Mutating a minibinder against a Streptomyces cupin protein

The target is a cupin domain-containing protein from Streptomyces: MSEQSAGQALKTVLHIEDAQVQEIGPGVVARRFQRTEHARSWLIEFAPGAEWPVVDHHPTEERYFVLDGEVIEGDERHGPGTYVVFAPGSSHRPRTETGARILGVTVRGR

The starting design is a 69-residue minibinder: GSISLFQIFIEPEDDDLTEEERRAAIRELRQYLRYLRRQMRNPRYRRASSRRRLRRMYRRAERRLRRLQ

A model of the two together, with the target as the first chain:
């Protein structure tokens, strides 16, 4: 058994109640799960009419899945079940008219 | 990406950023601080409770920015 992991747990089970809750702006709430050295996971809740505060640039890959509602990215609309992958160097500023919840992960570079 | 919570809300334990990640986070935090200042001036958010929440968001982001510089 190689679970020695030099102090790493092989499995961690978390519930949404364990996430740190942070309001990012009017109508934008982030719920962040404990990260690992490999990735960070998060849930974003947008109220109807909300918009991400900034144009965001990411040096590493990021992904999200639309749980409900609709995310507007430029001319595209992403409904429930949509999986979006952002390559390093991408940038965007998402918004919603309906509200939305998205579950995502940001990959760490090393 | 356009939905990078990490760059705006880097946790204290995430100080092992690459130089590129650090510079990106600094740029994003500066844009975010400007956004929050604009929201504090927005008539829609004049109520005391809204202003208190915006100030709290601002202070948190400002502390994070200082830590990365």
């Amino acid at each position: 058994m190689s679970e020695q992991s030099a102090g790493q747990a092989l499995k961690t089970v978390l519930h949404i109640e364990d996430a740190q809750v942070q309001e990012i702006g009017p109508g934008v709430v982030a719920r962040r799960f404990q990260r690992t050295e490999h990735a960070r996971s998060w849930l974003i809740e947008f109220a109807p009419g909300a918009e991400w505060p900034v144009v965001d640039h990411h040096p590493t890959e990021e992904r999200y899945f639309v749980l409900d509602g609709e995310v507007i990215e430029g001319d595209e609309r992403h409904g429930p079940g949509t999986y979006v992958v952002f390559a390093p160097g991408s940038s965007h500023r998402p918004r919603t008219e309906t509200g939305a919840r998205i579950l995502g992960v940001t990959v760490r570079g090393r | 990406g356009s939905i990078s919570l990490f760059q705006i809300f880097i946790e204290p334990e995430d100080d092992d950023l690459t130089e590129e990640e650090r510079r990106a986070a600094i740029r994003e935090l500066r844009q975010y601080l400007r956004y929050l200042r604009r929201q504090m001036r927005n008539p829609r958010y004049r109520r005391a409770s809204s202003r208190r929440r915006l100030r709290r968001m601002y202070r948190r982001a400002e502390r994070r920015l200082r830590r990365l510089q």

All structures and binding outcomes here are a model's predictions, not laboratory measurements.

What does F9T/Q31W/M57N do to the starting binder? Computed binding goes down sharply. In the starting design, M57 in helix 3 rests against the target's E23 and G25, while F9 and Q31 only graze the target. The mutant cannot be placed reliably, so its contacts offer no explanation, and the starting design remains the current lead.

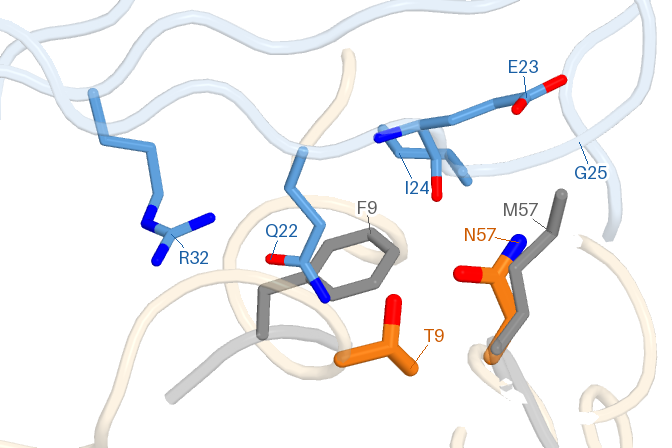
M57N and F9T laid onto the starting pose, with old side chains in gray, new ones in orange and target residues Q22, E23, I24, G25 and R32 in blue. The close-ups each come from a single predicted structure, whose polar contacts are dashed; the text goes by what most predictions agree on, which may be fewer bonds.

How does S4P/F9L/E11Y fare? Predicted affinity is much higher, and this mutant becomes the current lead. The binder shifts its pose, bringing P4 against the target's P59 and L9 against its I24. Where E11 only brushed the target's R32, Y11 lies against target residues R32, R35 and R40 and hydrogen bonds to the backbone of F33 and S41. The binder's E13 also gains a salt bridge to the target's R32. Tyrosine plausibly suits this site because its ring can lie along arginine side chains while its hydroxyl reaches backbone, though the three mutations share the credit.

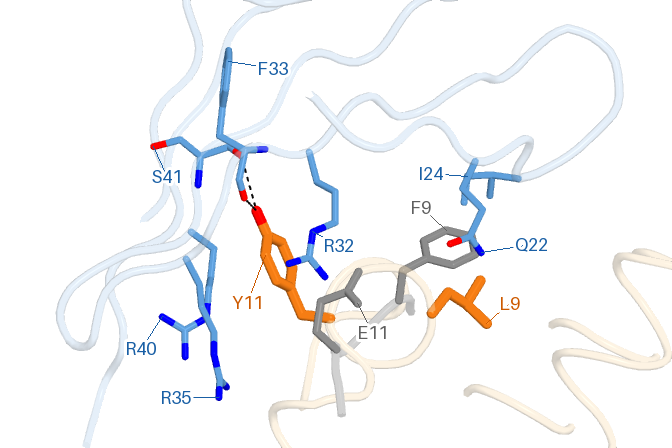
E11Y and F9L among target residues I24, R32, F33, R35, R40 and S41.

What happens when P4A/E28R/L54V is added to this new lead? The mutant underperforms in silico. A4 only skims the target's P59, where proline sat snugly. R28 gains a hydrogen bond to the target's H57, and V54 still meets its P26. The smaller side chains at 4 and 54 may give up more than the arginine adds.

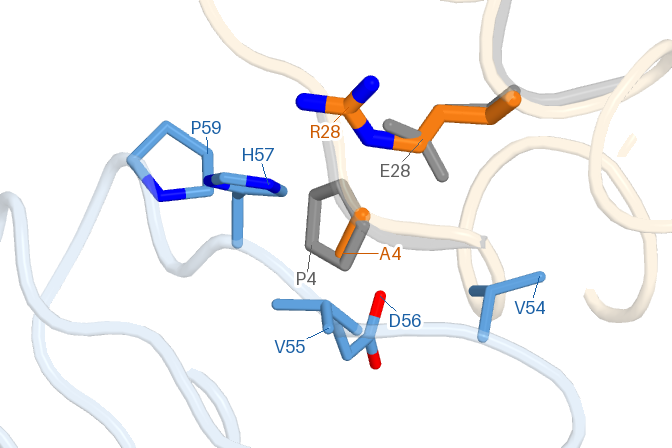
P4A and E28R beside target residues V54, D56, H57 and P59.

What about E13V/E21Q/R60Q? Predicted affinity is far lower. In the current lead, E13 and E21 form salt bridges with the target's R32 and R110 respectively, and R60 hydrogen bonds to its Q22. None of the neutral replacements holds a lasting contact, which suggests that charge pairing with the target's arginines matters.

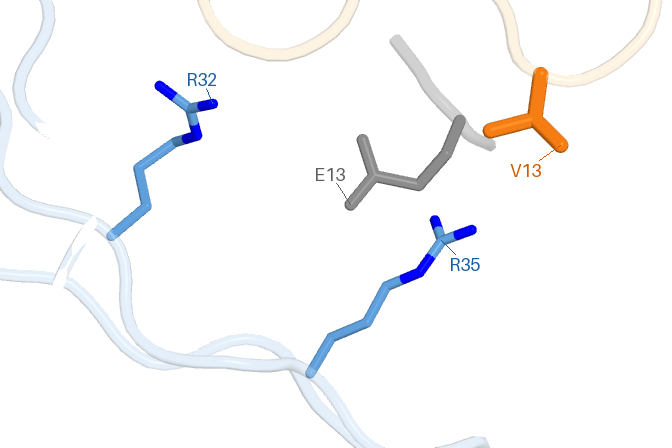
E13V next to the target's R32 and R35.

How does Y11F/E13D/L17Y compare with the current lead? Computed binding goes down. F11 still lies against the target's R32, R35 and R40, but without a hydroxyl it loses the hydrogen bonds to the target backbone. D13 keeps its charge yet loses the salt bridge to the target's R32, probably for lack of reach. Y17 makes only glancing contact, as leucine did.

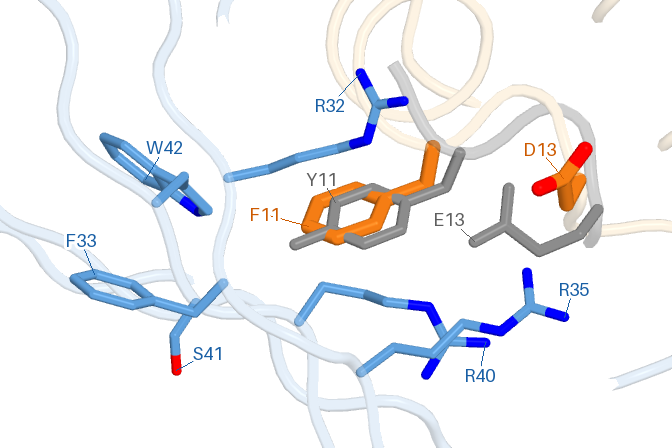
Y11F and E13D with target residues R32, F33, R35, R40 and S41.

And L9I/Y11W/E13D? Predicted affinity is lower. I9 stays on the target's I24 and makes a backbone hydrogen bond to its Q22. W11 covers the same arginines as tyrosine and reaches the target's W42, but the bonds to target residues F33 and S41 are gone, and D13 again lacks its salt bridge. Extra aromatic surface apparently does not make up for those polar contacts.

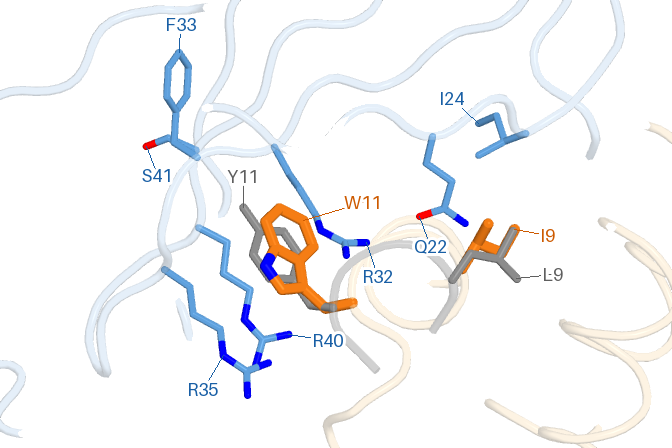
Y11W and L9I near target residues Q22, I24, R32, R35 and R40.

What is the effect of P4F/L9I/Y45R? It is predicted to destabilize the complex severely. Each new side chain keeps its predecessor's partner on the target: P59, I24 and P26, respectively. Farther away, the binder's D14 loses its salt bridge to the target's R108, but the contacts at the mutated sites do not explain so large a drop.

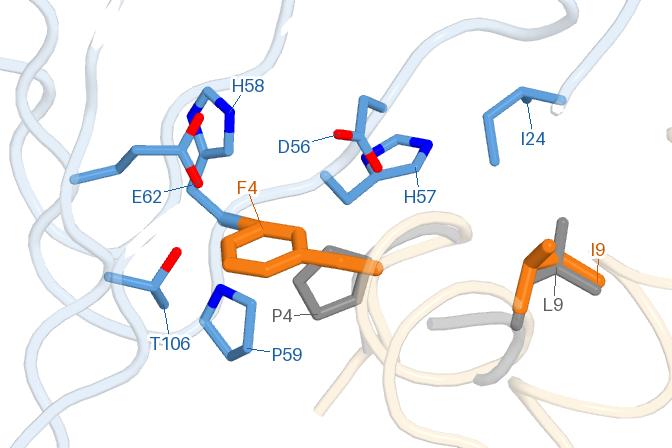
P4F and L9I with target residues including I24, H57 and P59.

Where does P12A/L54S leave the design? Computed binding falls steeply. L54 in helix 3 presses on the target's P26, whereas the small, polar serine hardly reaches it. P12 had only a light contact with the target's R32, which alanine loses, but proline may also help shape the loop between the binder's Y11 and E13. Either loss could be responsible.

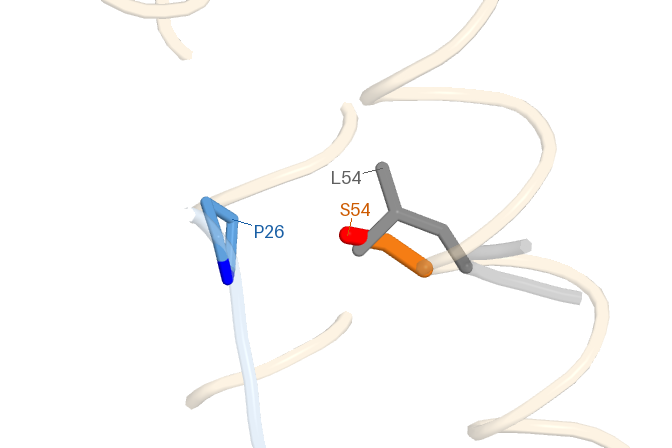
L54S beside the target's P26.

Does S2W/L9I/D14E change the picture? The mutant underperforms badly in silico. W2 finds the target's T106 and I9 holds on to its I24. E14 keeps the salt bridges that aspartate made to the target's R35 and R40 but drops the one to R108, while the binder's L5 loses contacts with the target's P53 and D56. The shorter acid may fit this arginine cluster better, though D14E is not tested alone.

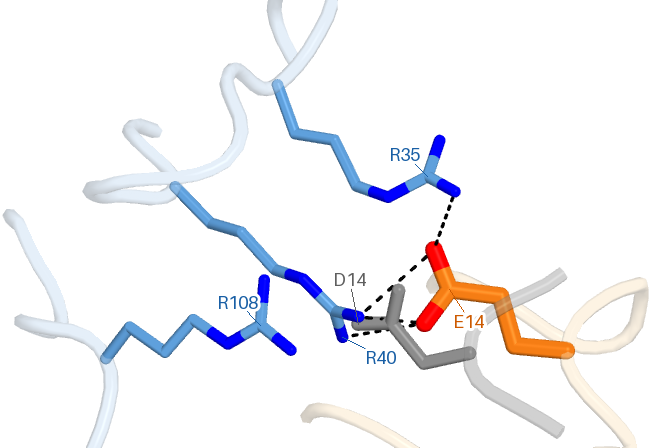
D14E among the target's R35, R40 and R108.

What comes of E13K/D16E/E28G? Predicted affinity is much lower. K13 puts a positive charge where glutamate paired with the target's R32. E16 retains a backbone hydrogen bond to the target's R110 but loses aspartate's salt bridges to both R108 and R110. Those broken pairs are a likely cause, and glycine at 28 may also loosen helix 2.

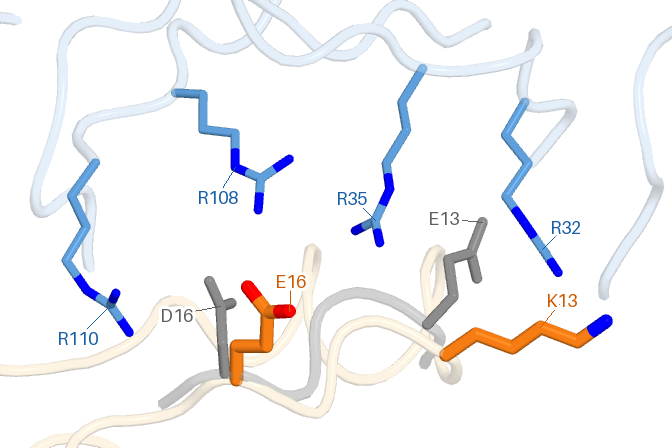
D16E and E13K with the target's R32, R35, R108 and R110.

How does the complex respond to S2N/L5F/P12S? Computed binding goes down a long way. L5 in helix 1 nestles against the target's P53 and V54 and makes a backbone hydrogen bond to its D56, whereas F5 merely brushes its W52. The pose shifts, and neither N2 nor S12 holds a contact. Phenylalanine may be too bulky for the space leucine fills.

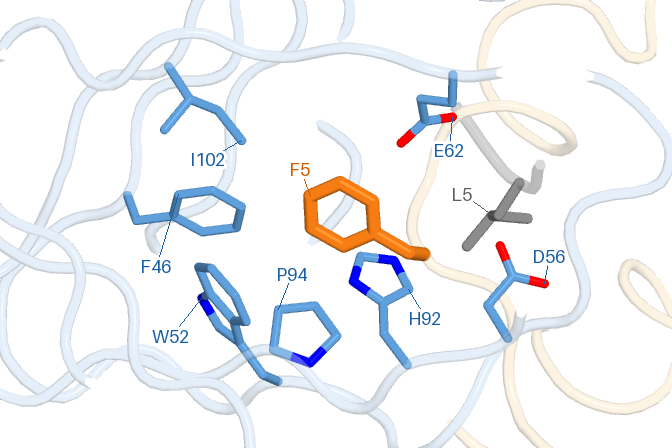
L5F near target residues F46, W52, D56 and E62, with the old binder laid onto the new pose.

What does Y35G/Q39L do in helix 2? It is predicted to destabilize the complex greatly. L39 touches the target's P26 as glutamine did, but G35 has nothing to replace the tyrosine ring that spanned the target's P26 and P53. Aromatic rings stack well on prolines and glycine tends to weaken helices, so Y35G is the likelier cause.

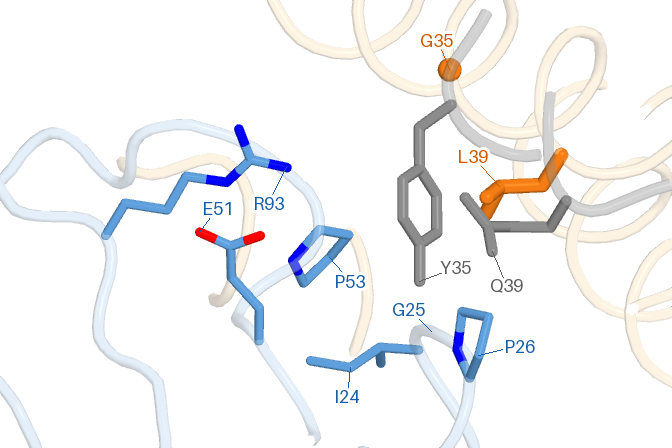
Y35G and Q39L facing target residues G25, P26, E51 and P53.

How does S2F/P4N/R53Y turn out? Predicted affinity is far lower. F2 finds no stable partner, and N4 has little contact with the target's P59, where proline rested. Y53 still touches and hydrogen bonds to the target's E23, but cannot supply arginine's salt bridge. Weaker packing and the missing charge pair may both contribute.

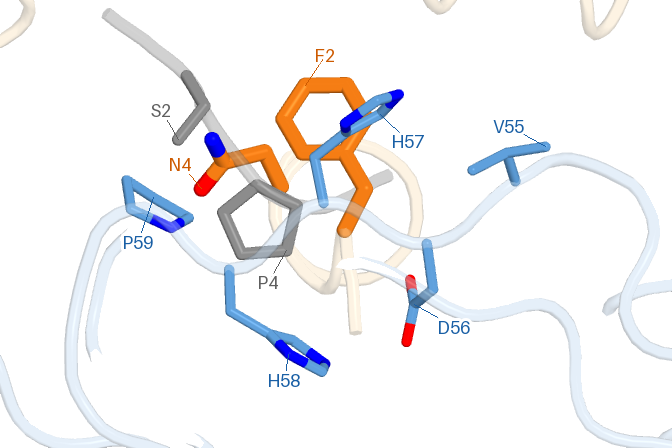
S2F and P4N by target residues V55 to P59, with the old binder laid onto the new pose.

What follows from D14W/L54F? Computed binding drops heavily. W14 leans on the target's R40, giving up the salt bridges that aspartate made with target residues R35, R40 and R108. F54 stays against the target's P26. The contacts point toward the lost charge, although a cost from the larger residue at 54 cannot be excluded.

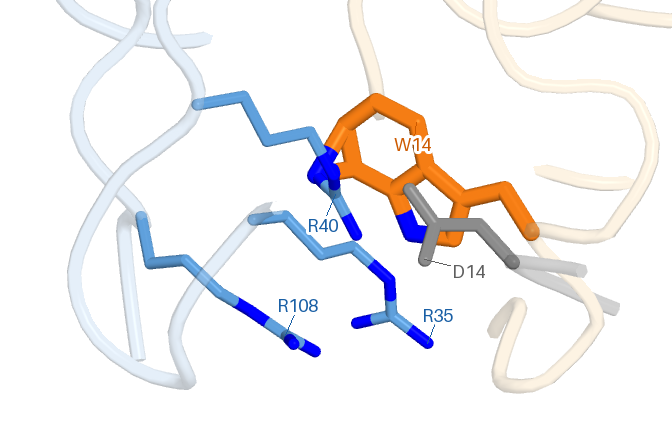
D14W beside the target's R35, R40 and R108.

Does F6Y/Y11L/D16E make a difference? The mutant underperforms by a wide margin in silico. Y6 gains hydrogen bonds to the target's E62 and T106 but leaves its W42. L11 keeps only the target's R40 among tyrosine's partners, and E16 lets go of the target's R108 and R110. The new bonds seem too little to offset the disruption along the binder's loop.

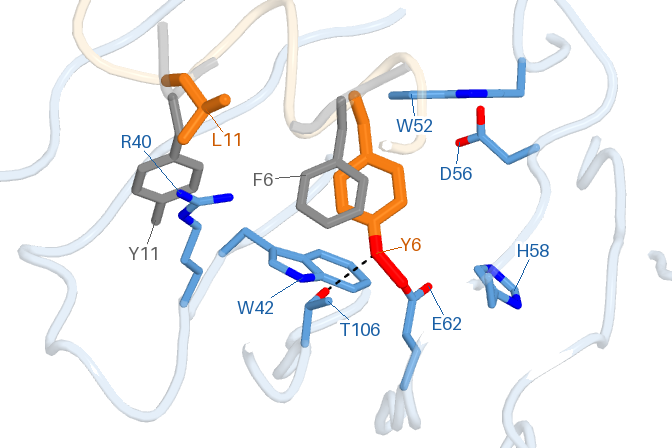
F6Y and Y11L with target residues R40, W42, W52, E62 and T106.

What happens with I10V/L17Y? Computed binding goes up, and this mutant becomes the current lead. V10 no longer touches the target's I24, but keeps its contacts with target residues A30 and R32, including the backbone hydrogen bond. Y17, like leucine, only grazes the target's R110. The binder's F6 trades the target's T106 for I44, but several losing mutants make that trade too, so the contacts do not clearly explain the gain.

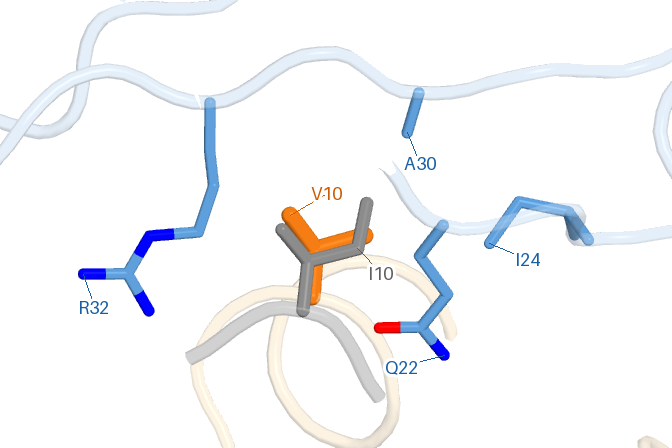
I10V among target residues Q22, I24, A30 and R32.

How does Q7R/Y35W perform on this new lead? Predicted affinity is about the same. W35 covers the target's P26 and P53 as tyrosine did and adds its G25. R7 replaces a glutamine with no regular partner and sits near the target's R110, a like charge. The effects may cancel or may both be small, and the current lead stays.

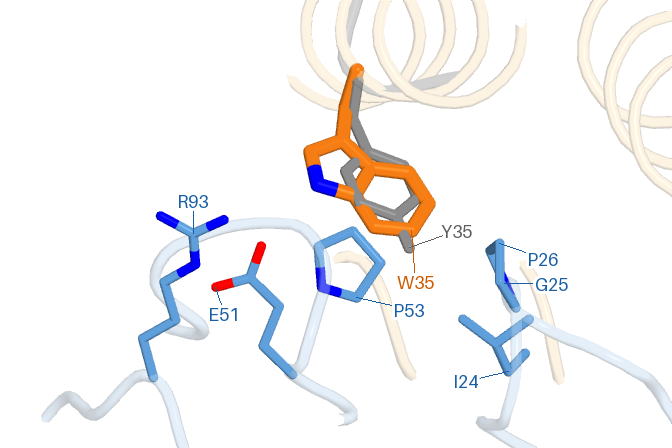
Y35W against target residues G25, P26 and P53.

What is the result of L5F/L36P? It is predicted to destabilize the complex strongly. F5 touches the target's W52 and P53 but loses leucine's hold on its V54 and D56. The pose shifts again, pulling the binder's L9 off the target's I24 and V10 off its A30. L36 had little contact to lose, but proline there could distort helix 2.

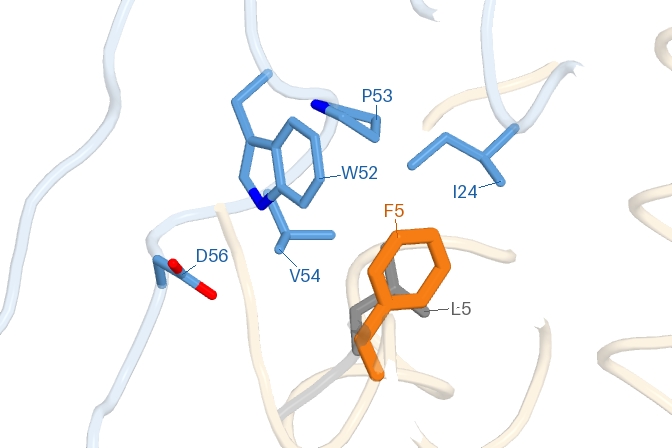
L5F near target residues W52, P53, V54 and D56.

And how does Q7R/Y35W/L54I fare? Computed binding is essentially unchanged, so these mutations are not kept. R7 has no lasting contact, and W35 again covers the target's prolines, now with a hydrogen bond to its E51. I54 meets the target's P26 just as leucine did. Since Q7R/Y35W is also neutral, isoleucine appears to be an even trade at 54.

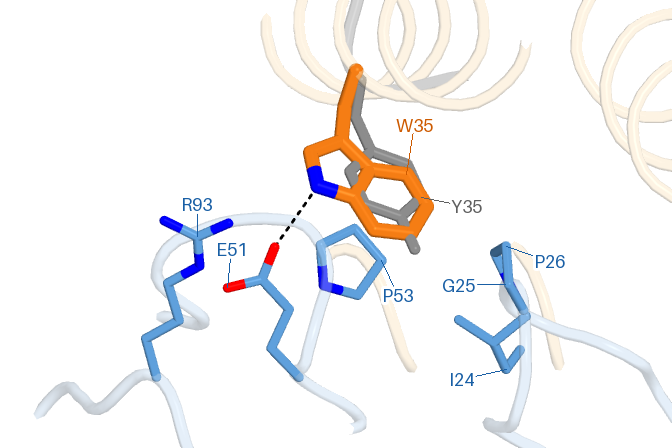
Y35W with target residues G25, P26, E51 and P53.

The best design overall carries S4P/F9L/I10V/E11Y/L17Y, with a confidently modelled interface and much higher predicted affinity than the start: GSIPLFQILVYPEDDDYTEEERRAAIRELRQYLRYLRRQMRNPRYRRASSRRRLRRMYRRAERRLRRLQ

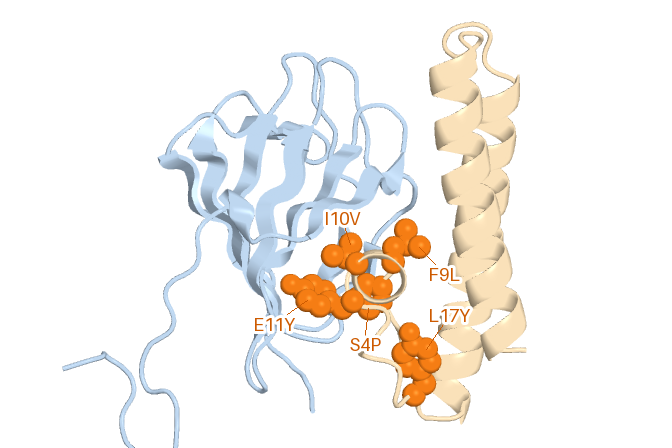
The final complex, with the target in pale blue, the binder in pale orange and the side chains changed from the start as orange spheres.

So what does this target want from a binder? The predictions favor an acidic loop facing its arginines. The binder's E13 pairs with target R32 and R35, D14 with target R35, R40 and R108, and D16 with target R108 and R110, supported by E21 in helix 2. At binder position 11 they favor tyrosine, the only residue tried that both lies against the arginines and bonds to the target backbone at F33 and S41.

Along and just before helix 1, the favored side chains are nonpolar and mostly compact: P4 on the target's P59, L5 on its P53 and V54, L9 on its I24 and V10 on its A30, with the aromatic F6 against its W42, I44 and W52. The target's I24, G25, P26 and P53 form a patch covered by the binder's Y32, Y35, Y45, L54 and M57, with R53 pairing with the target's E23 alongside. Here tyrosine or tryptophan appears to serve at 35, and leucine or isoleucine at 54.

The predictions argue against removing, reversing or resizing the loop's acids, putting phenylalanine at 5, stripping away the side chains that cover the target's prolines, and placing glycine or proline in helix 2. Because every mutant combines mutations, these preferences are inferred from patterns, and they are firmest where different mutants agree.